# Designing a minibinder for a branched-chain amino-acid ABC transport system ATP-binding protein

The target is the branched-chain amino-acid ABC transport system ATP-binding protein.

Target sequence: MLIVKDLHVYYGLIEAVKGIDFKVETGHIVSLIGSNGAGKTSTLNALLNSVKRTGEVNFLGYDTKRHLTHTLVQKGIALVPEGRRVFINLSVEENLKIGAFNNAENYEHLREQMYKLFPRLASKKHALAGTLSGGEAQMLAISRALMSEPKLLMLDEPSLGLAPKIVGEVFDIIVRLKEEGITILLVEQNAYSALKISDYAYVLENGRIVMENEAKNLIGDDEIRKKYLGL

Starting binder sequence: FRMKRRLFRYVINSFVKEGELTPDDAEKLRKRGKVFVDKLEASGNDDESKAKIKAAADDLIDDMASRGVDRNSAEDFLFIIQQ

Structure prediction before any mutation:
Amino acid sequence: MLIVKDLHVYYGLIEAVKGIDFKVETGHIVSLIGSNGAGKTSTLNALLNSVKRTGEVNFLGYDTKRHLTHTLVQKGIALVPEGRRVFINLSVEENLKIGAFNNAENYEHLREQMYKLFPRLASKKHALAGTLSGGEAQMLAISRALMSEPKLLMLDEPSLGLAPKIVGEVFDIIVRLKEEGITILLVEQNAYSALKISDYAYVLENGRIVMENEAKNLIGDDEIRKKYLGL
Amino acid sequence: FRMKRRLFRYVINSFVKEGELTPDDAEKLRKRGKVFVDKLEASGNDDESKAKIKAAADDLIDDMASRGVDRNSAEDFLFIIQQ
């Protein structure tokens, strides 16, 4: 699905990502875990060419270097940014329609699929998005991204700022999306929860990958347990 | 880019319908939206071009917020338009 080699990301003179290699296999949940400032969001933005970057990024056999962001989105990349950003003064259904704007012919079909996957959104389809709980707002943000029918769904810290039980709901949603055949790149500071649902994971520190393995092996790793899992 | 101009108008019209914008402010924002999408369409892929687009998007977010649009919604909107 995605192959990344020697990715560097720059914000002026600051090198936020300092040469990383990783890949995302089709049908997998792959996570990038690490503390705030490790380069997680910068990596996602660079994959969409929305920030200055160097290196090789191959998506479905295409070199992405010279593509504009909207072309990459049309090729099947979707990003759910952090913060559960939705149009709070538009309805649930209006938010979904906006997500399908470049896919309007499939809107009604996809809307019904989203309501089937997320019954809580269906029950509130005419409500303003500002009335949603944090978990429901995250469901809506994810559903809106899915309206473009992405091949790769990128999630930027979807659990940030949520209560522990709501975090569980969000991660259950991510597992369901993988079971539906969606390829997922998950960026998370909540290392334990991310590792529990992932097939493979990379640990970012200060713009570098310092460790990688199948997620089940990382959960059992003594260094990871001490440093990232509080054990 | 024709779809991005349509999307911009659609979302601005939705803000009027839901009471976030007056019709007069919406007309001003539609004009600014057209200018922004034209800049985005003409933009290169180099760092200077990207910085100019970011600055223009930030200015438009500030303008939307000053007219009564929820700032997080305005940020989300400019994120989506740039997709």

All structures here are predicted, and every change in binding is a computer model's judgment of those structures, not a measurement.

## Helix 4 and the C-terminus

Problem: What does S73W do, replacing a small serine in the binder's helix 4 with tryptophan?

Solution: Predicted binding is weaker. The serine rests against the target's F87 and hydrogen-bonds to the backbone of its I88. Tryptophan is probably too bulky to sit so close to that loop, though the variant cannot be placed reliably enough to check. The starting design stays.

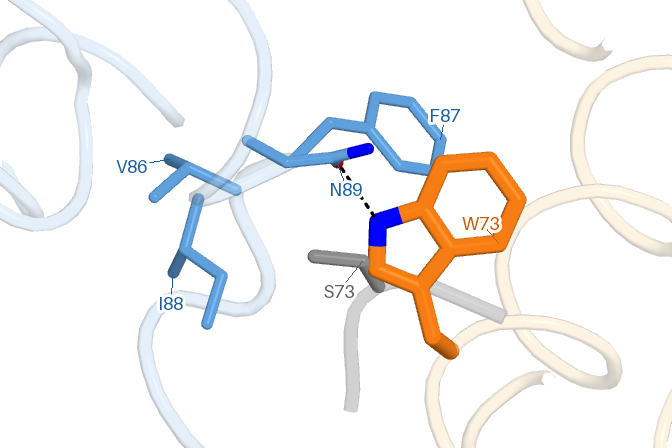
The binder's S73W edit near target V86, F87, I88 and N89, with the old side chain in gray, the new one in orange and target residues in blue. Dashes in these pictures mark polar contacts in a single prediction; the text goes by what most predictions agree on, which may be fewer bonds.

Problem: Further along helix 4, F79Y adds a hydroxyl to an aromatic ring. How does the design fare?

Solution: It underperforms the start in silico, so F79 stays. The binder's phenylalanine lies against the target's L79 and P81, both nonpolar. The model is unsure how the variant sits, but a plausible cost is burying a hydroxyl with no hydrogen-bond partner.

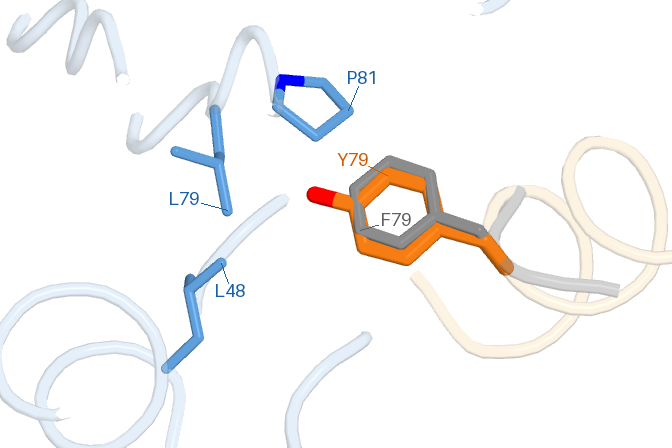
F79Y on the binder, beside target L48, L79 and P81.

Problem: What happens when D76R reverses a charge on helix 4?

Solution: Predicted binding is far weaker, and the edit is dropped. The binder's aspartate touches target R85 and F87 and forms a salt bridge with target R144. Arginine gives up that pairing and would bring a long, positive side chain close to two target arginines. Repulsion and crowding are likely, although there is no dependable structure to show them.

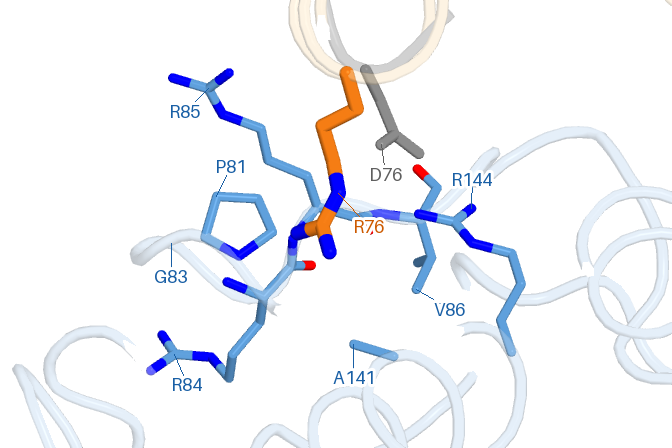
The D76R variant laid onto the earlier design's pose, with target residues including R84, R85, V86 and R144.

Problem: I80K trades a branched hydrocarbon on helix 4 for a charged lysine. What follows?

Solution: The design underperforms in silico by a wide margin, so I80 remains. The isoleucine nestles against the target's F87 and I98. The variant's placement is uncertain, but a lysine in this greasy spot would presumably have to shed water from its charge with little in return.

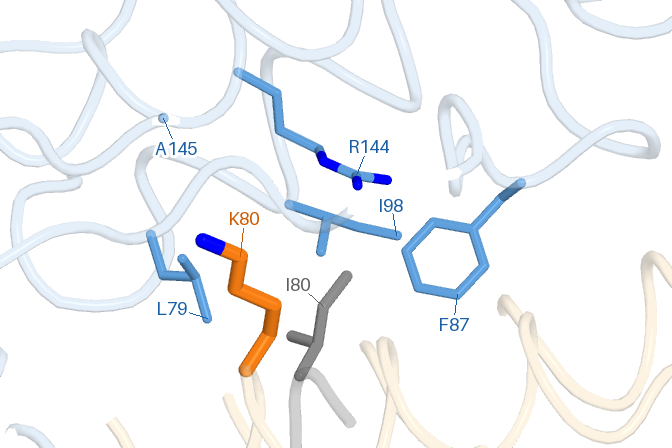
I80K on the binder, among target L79, F87, I98, R144 and A145.

Problem: How does Q83L, a leucine at the binder's C-terminus, compare?

Solution: Predicted binding weakens, and the start remains the best design so far. Both side chains touch target V73, but only the glutamine design has a backbone-to-backbone hydrogen bond with target H70. Elsewhere, binder F15 loses target F87 and L90, while binder N45 picks up target R66. Leucine has the same backbone groups as glutamine, so the lost bond suggests a shift in how the binder sits.

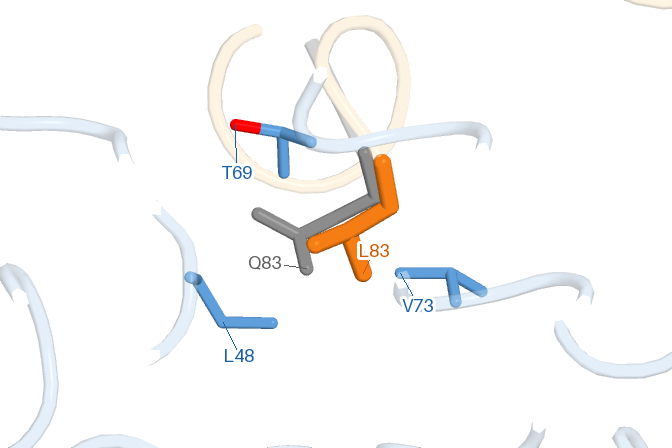
The binder's Q83L edit, with target L48, T69 and V73.

## Along helices 1 and 4

Problem: What comes of D76L, which makes an acidic position on helix 4 hydrophobic?

Solution: Predicted binding is far stronger, making this the best design so far. Leucine gives up the salt bridge to target R144 and packs against that residue instead, keeping target R85 and F87 and adding V86. Arginines have long hydrocarbon stems, so this patch may be greasier than its charges suggest.

Other contacts shift too. Binder K17 gains a salt bridge with target E94, while binder K50 and S73 lose hydrogen bonds to the target backbone at V51 and I88, respectively. Hydrophobic burial is the likeliest source of the gain, though perhaps not the only one.

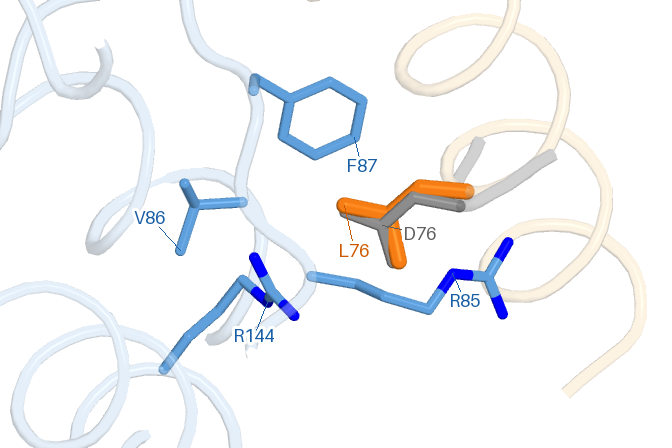
D76L on the binder, with target R85, V86, F87 and R144.

Problem: With L76 carried forward, what does E18H do on helix 1?

Solution: It outperforms the D76L design in silico and is kept. The binder's glutamate touches target L90 and E94, which puts two negative charges close together. Histidine holds both contacts and hydrogen-bonds to E94, apparently turning a repulsion into a favorable pairing.

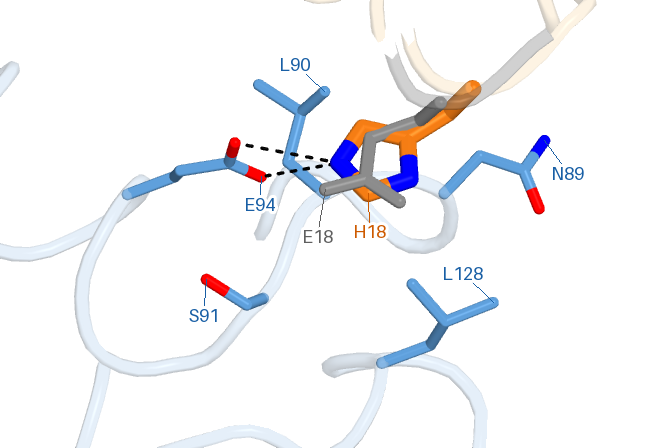
The binder's E18H edit near target N89, L90, S91, E94 and L128.

Problem: L76A shortens the helix 4 leucine to a methyl group. How does the model respond?

Solution: With much weaker predicted binding, so leucine stays. Alanine still touches the target's R85 and F87 but no longer reaches its V86 or R144. Being nonpolar seems insufficient here unless the side chain also fills the space.

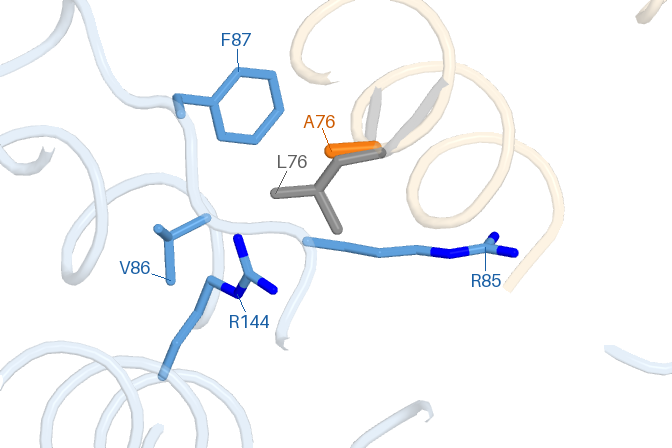
L76A on the binder, facing target R85, V86, F87 and R144.

Problem: What about E75W, a large aromatic at the neighboring position?

Solution: Predicted binding is about the same, and the edit is not kept. The glutamate only grazes target R85, whereas tryptophan lies against both R85 and target P81. Binder N72 also gains a hydrogen bond to R85, while binder I80 loses touch with target R144. These changes may cancel, or the added contacts may simply be worth little.

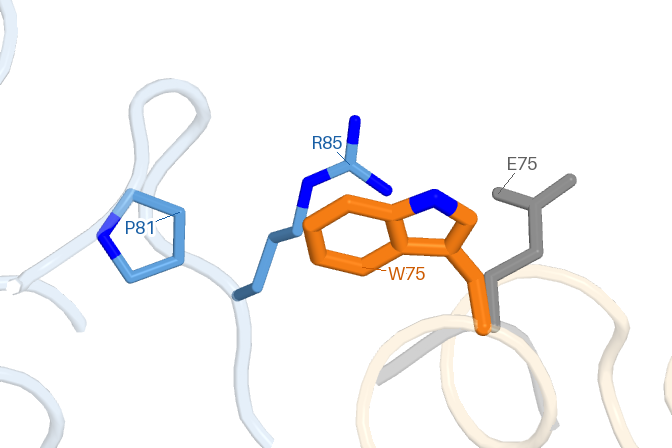
The binder's E75W edit beside target P81 and R85.

Problem: L76I keeps the side chain's size but moves its branch point. Does that matter?

Solution: The design performs on a par with the best design so far in silico, and L76 is retained. Isoleucine touches target R85 and F87 but misses V86 and R144. Binder S73 regains its hydrogen bond to the target's I88 backbone, binder E75 forms a salt bridge with R85, and binder F15 loses target L90.

Alanine touches the same target residues as isoleucine yet fares far worse, so those partners alone cannot explain the outcomes. Hydrophobic volume is a more plausible distinction.

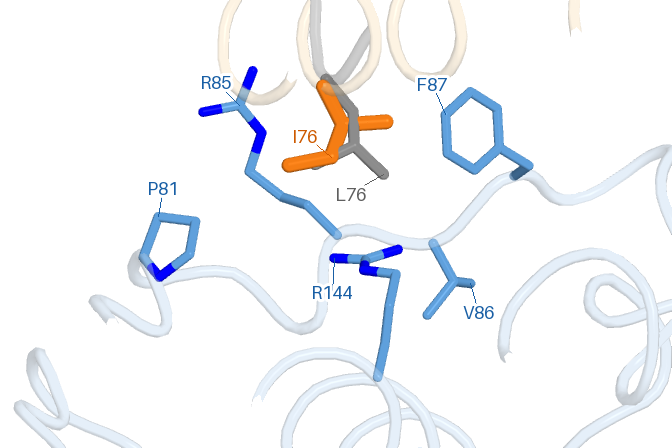
L76I on the binder, with target P81, R85, V86, F87 and R144.

Problem: Back on helix 1, what is the effect of S14L, from small and polar to larger and nonpolar?

Solution: Predicted binding is stronger, and L14 joins H18 and L76 in the best design so far. Serine touches only target L90, while leucine also reaches target E94. It probably covers more of the nonpolar surface offered by L90 and the stem of E94. The gain comes even though binder F15 loses contact with target L90, and binder I80 with target R144.

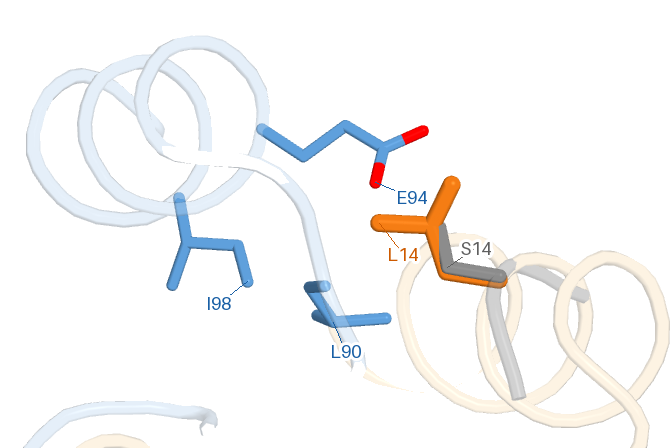
The binder's S14L edit near target L90, E94 and I98.

Problem: E75D shortens an acidic side chain on helix 4 by one carbon. What changes?

Solution: Predicted binding holds level, so E75 stays. In the best design so far, the glutamate now forms a salt bridge with target R85, and aspartate makes the same pairing. The flexible arginine can presumably accommodate either length.

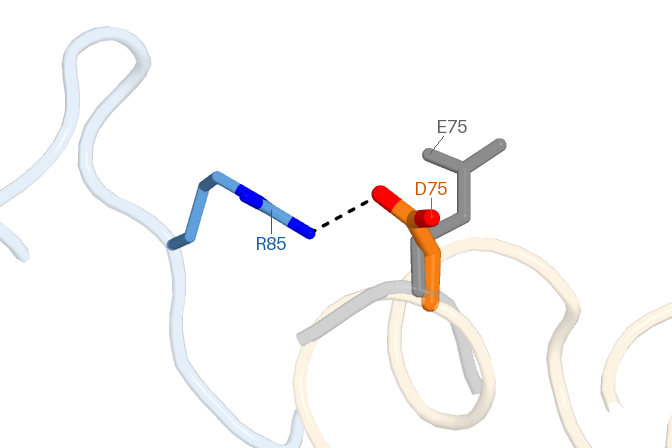
E75D on the binder, next to target R85.

Problem: How does L76I fare now that the binder carries L14?

Solution: It again roughly ties in silico, and leucine is kept. This time isoleucine reaches target R144 as well as R85 and F87, missing only V86. Binder S73 recovers its hydrogen bond to the target's I88 backbone, and binder I80 its contact with R144. The repeated tie suggests that touching V86 is dispensable when the side chain has enough nonpolar bulk.

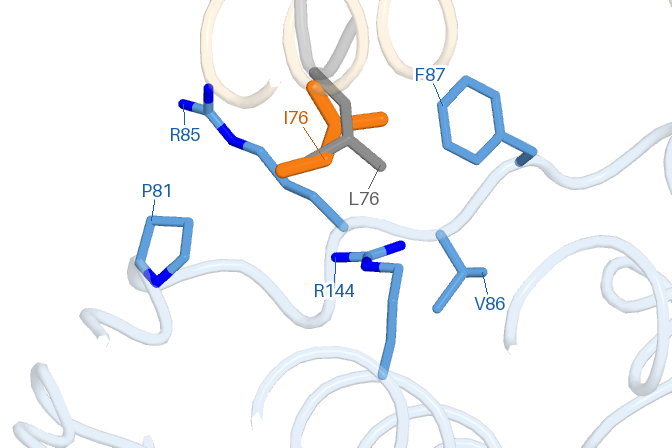
The binder's L76I edit among target P81, R85, V86, F87 and R144.

## The binder's loops

Problem: What does E20A do, trimming a glutamate in the loop after helix 1?

Solution: It leaves predicted binding essentially unchanged and is not carried forward. The glutamate touches and hydrogen-bonds to target N89, while alanine has no lasting contact with the target. Meanwhile, binder F15, K50 and I80 gain contacts with target L90, V51 and R144, respectively. These may compensate, or the lost bond may be little better than one to water.

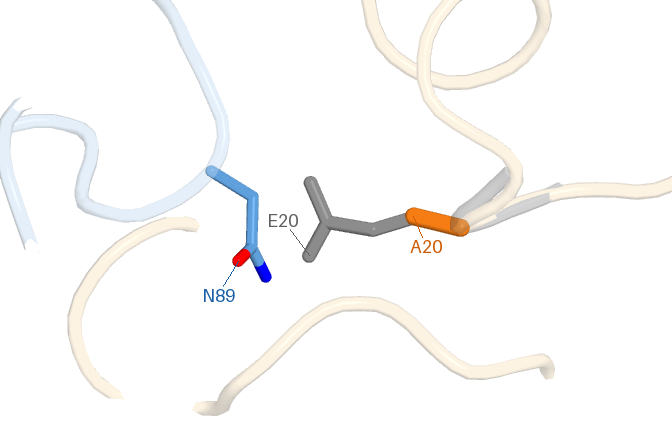
E20A on the binder, beside target N89.

Problem: N45D puts a negative charge in the loop before helix 3. How does it compare?

Solution: The design neither outperforms nor underperforms in silico, and N45 stays. The asparagine hydrogen-bonds to the backbone of target K65 and rests on target L68. Aspartate lacks the donor for that bond and only brushes L68, while binder E75 gains a backbone hydrogen bond to target R85. The loop contact appears to contribute little.

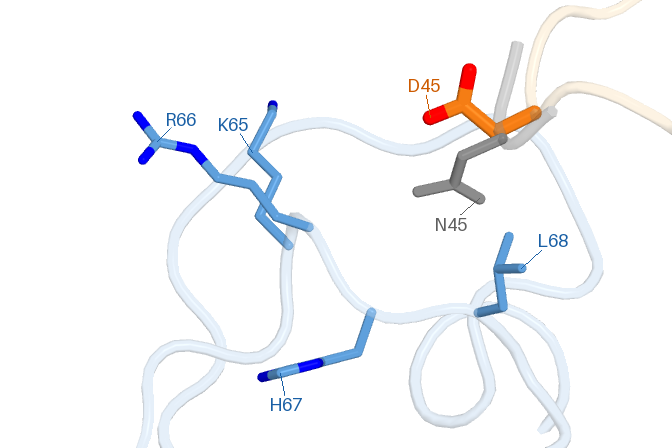
The binder's N45D edit near target K65, R66, H67 and L68.

## What this target wants from a binder

The best design overall combines S14L, E18H and D76L. Its predicted binding is far stronger than the start's, and its interface is modelled with confidence.

Final binder sequence: FRMKRRLFRYVINLFVKHGELTPDDAEKLRKRGKVFVDKLEASGNDDESKAKIKAAADDLIDDMASRGVDRNSAELFLFIIQQ

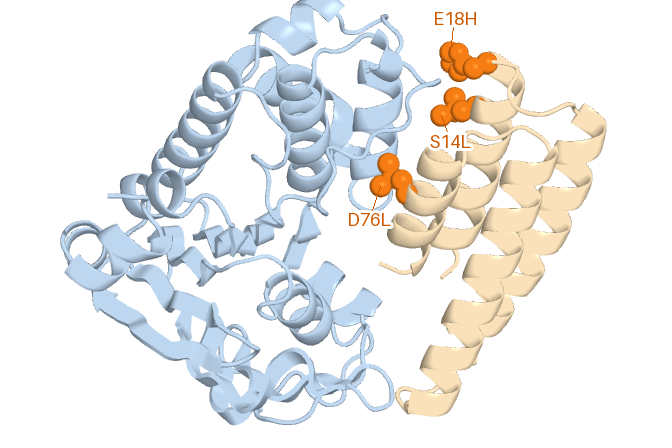
The whole final complex, with the target in pale blue, the binder in pale orange and the side chains that differ from the start as orange spheres.

The predictions favor a hydrophobic face on the binder's helix 4, laid over the region around target F87. Binder position 76 gives the largest gain and calls for a sizable aliphatic side chain. Leucine and isoleucine do about equally well, while aspartate, alanine and arginine fall far behind. Nearby, the predictions prefer binder I80 to lysine, F79 to tyrosine, the small S73 to tryptophan and the terminal Q83 to leucine.

On helix 1, they favor side chains suited to target L90 and E94: a nonpolar leucine at binder position 14, and a hydrogen-bonding histidine in place of an acid at 18. Binder M3, L7 and V11 extend the hydrophobic contact over target I98 and F101, though no edit tests them. Binder positions 20, 45 and 75 tolerate the substitutions tried, even where a hydrogen bond disappears or new packing appears.

The predictions argue against putting charges or hydroxyls into the nonpolar contacts of helix 4, crowding binder position 73, underfilling binder position 76, and placing a negative charge beside target E94.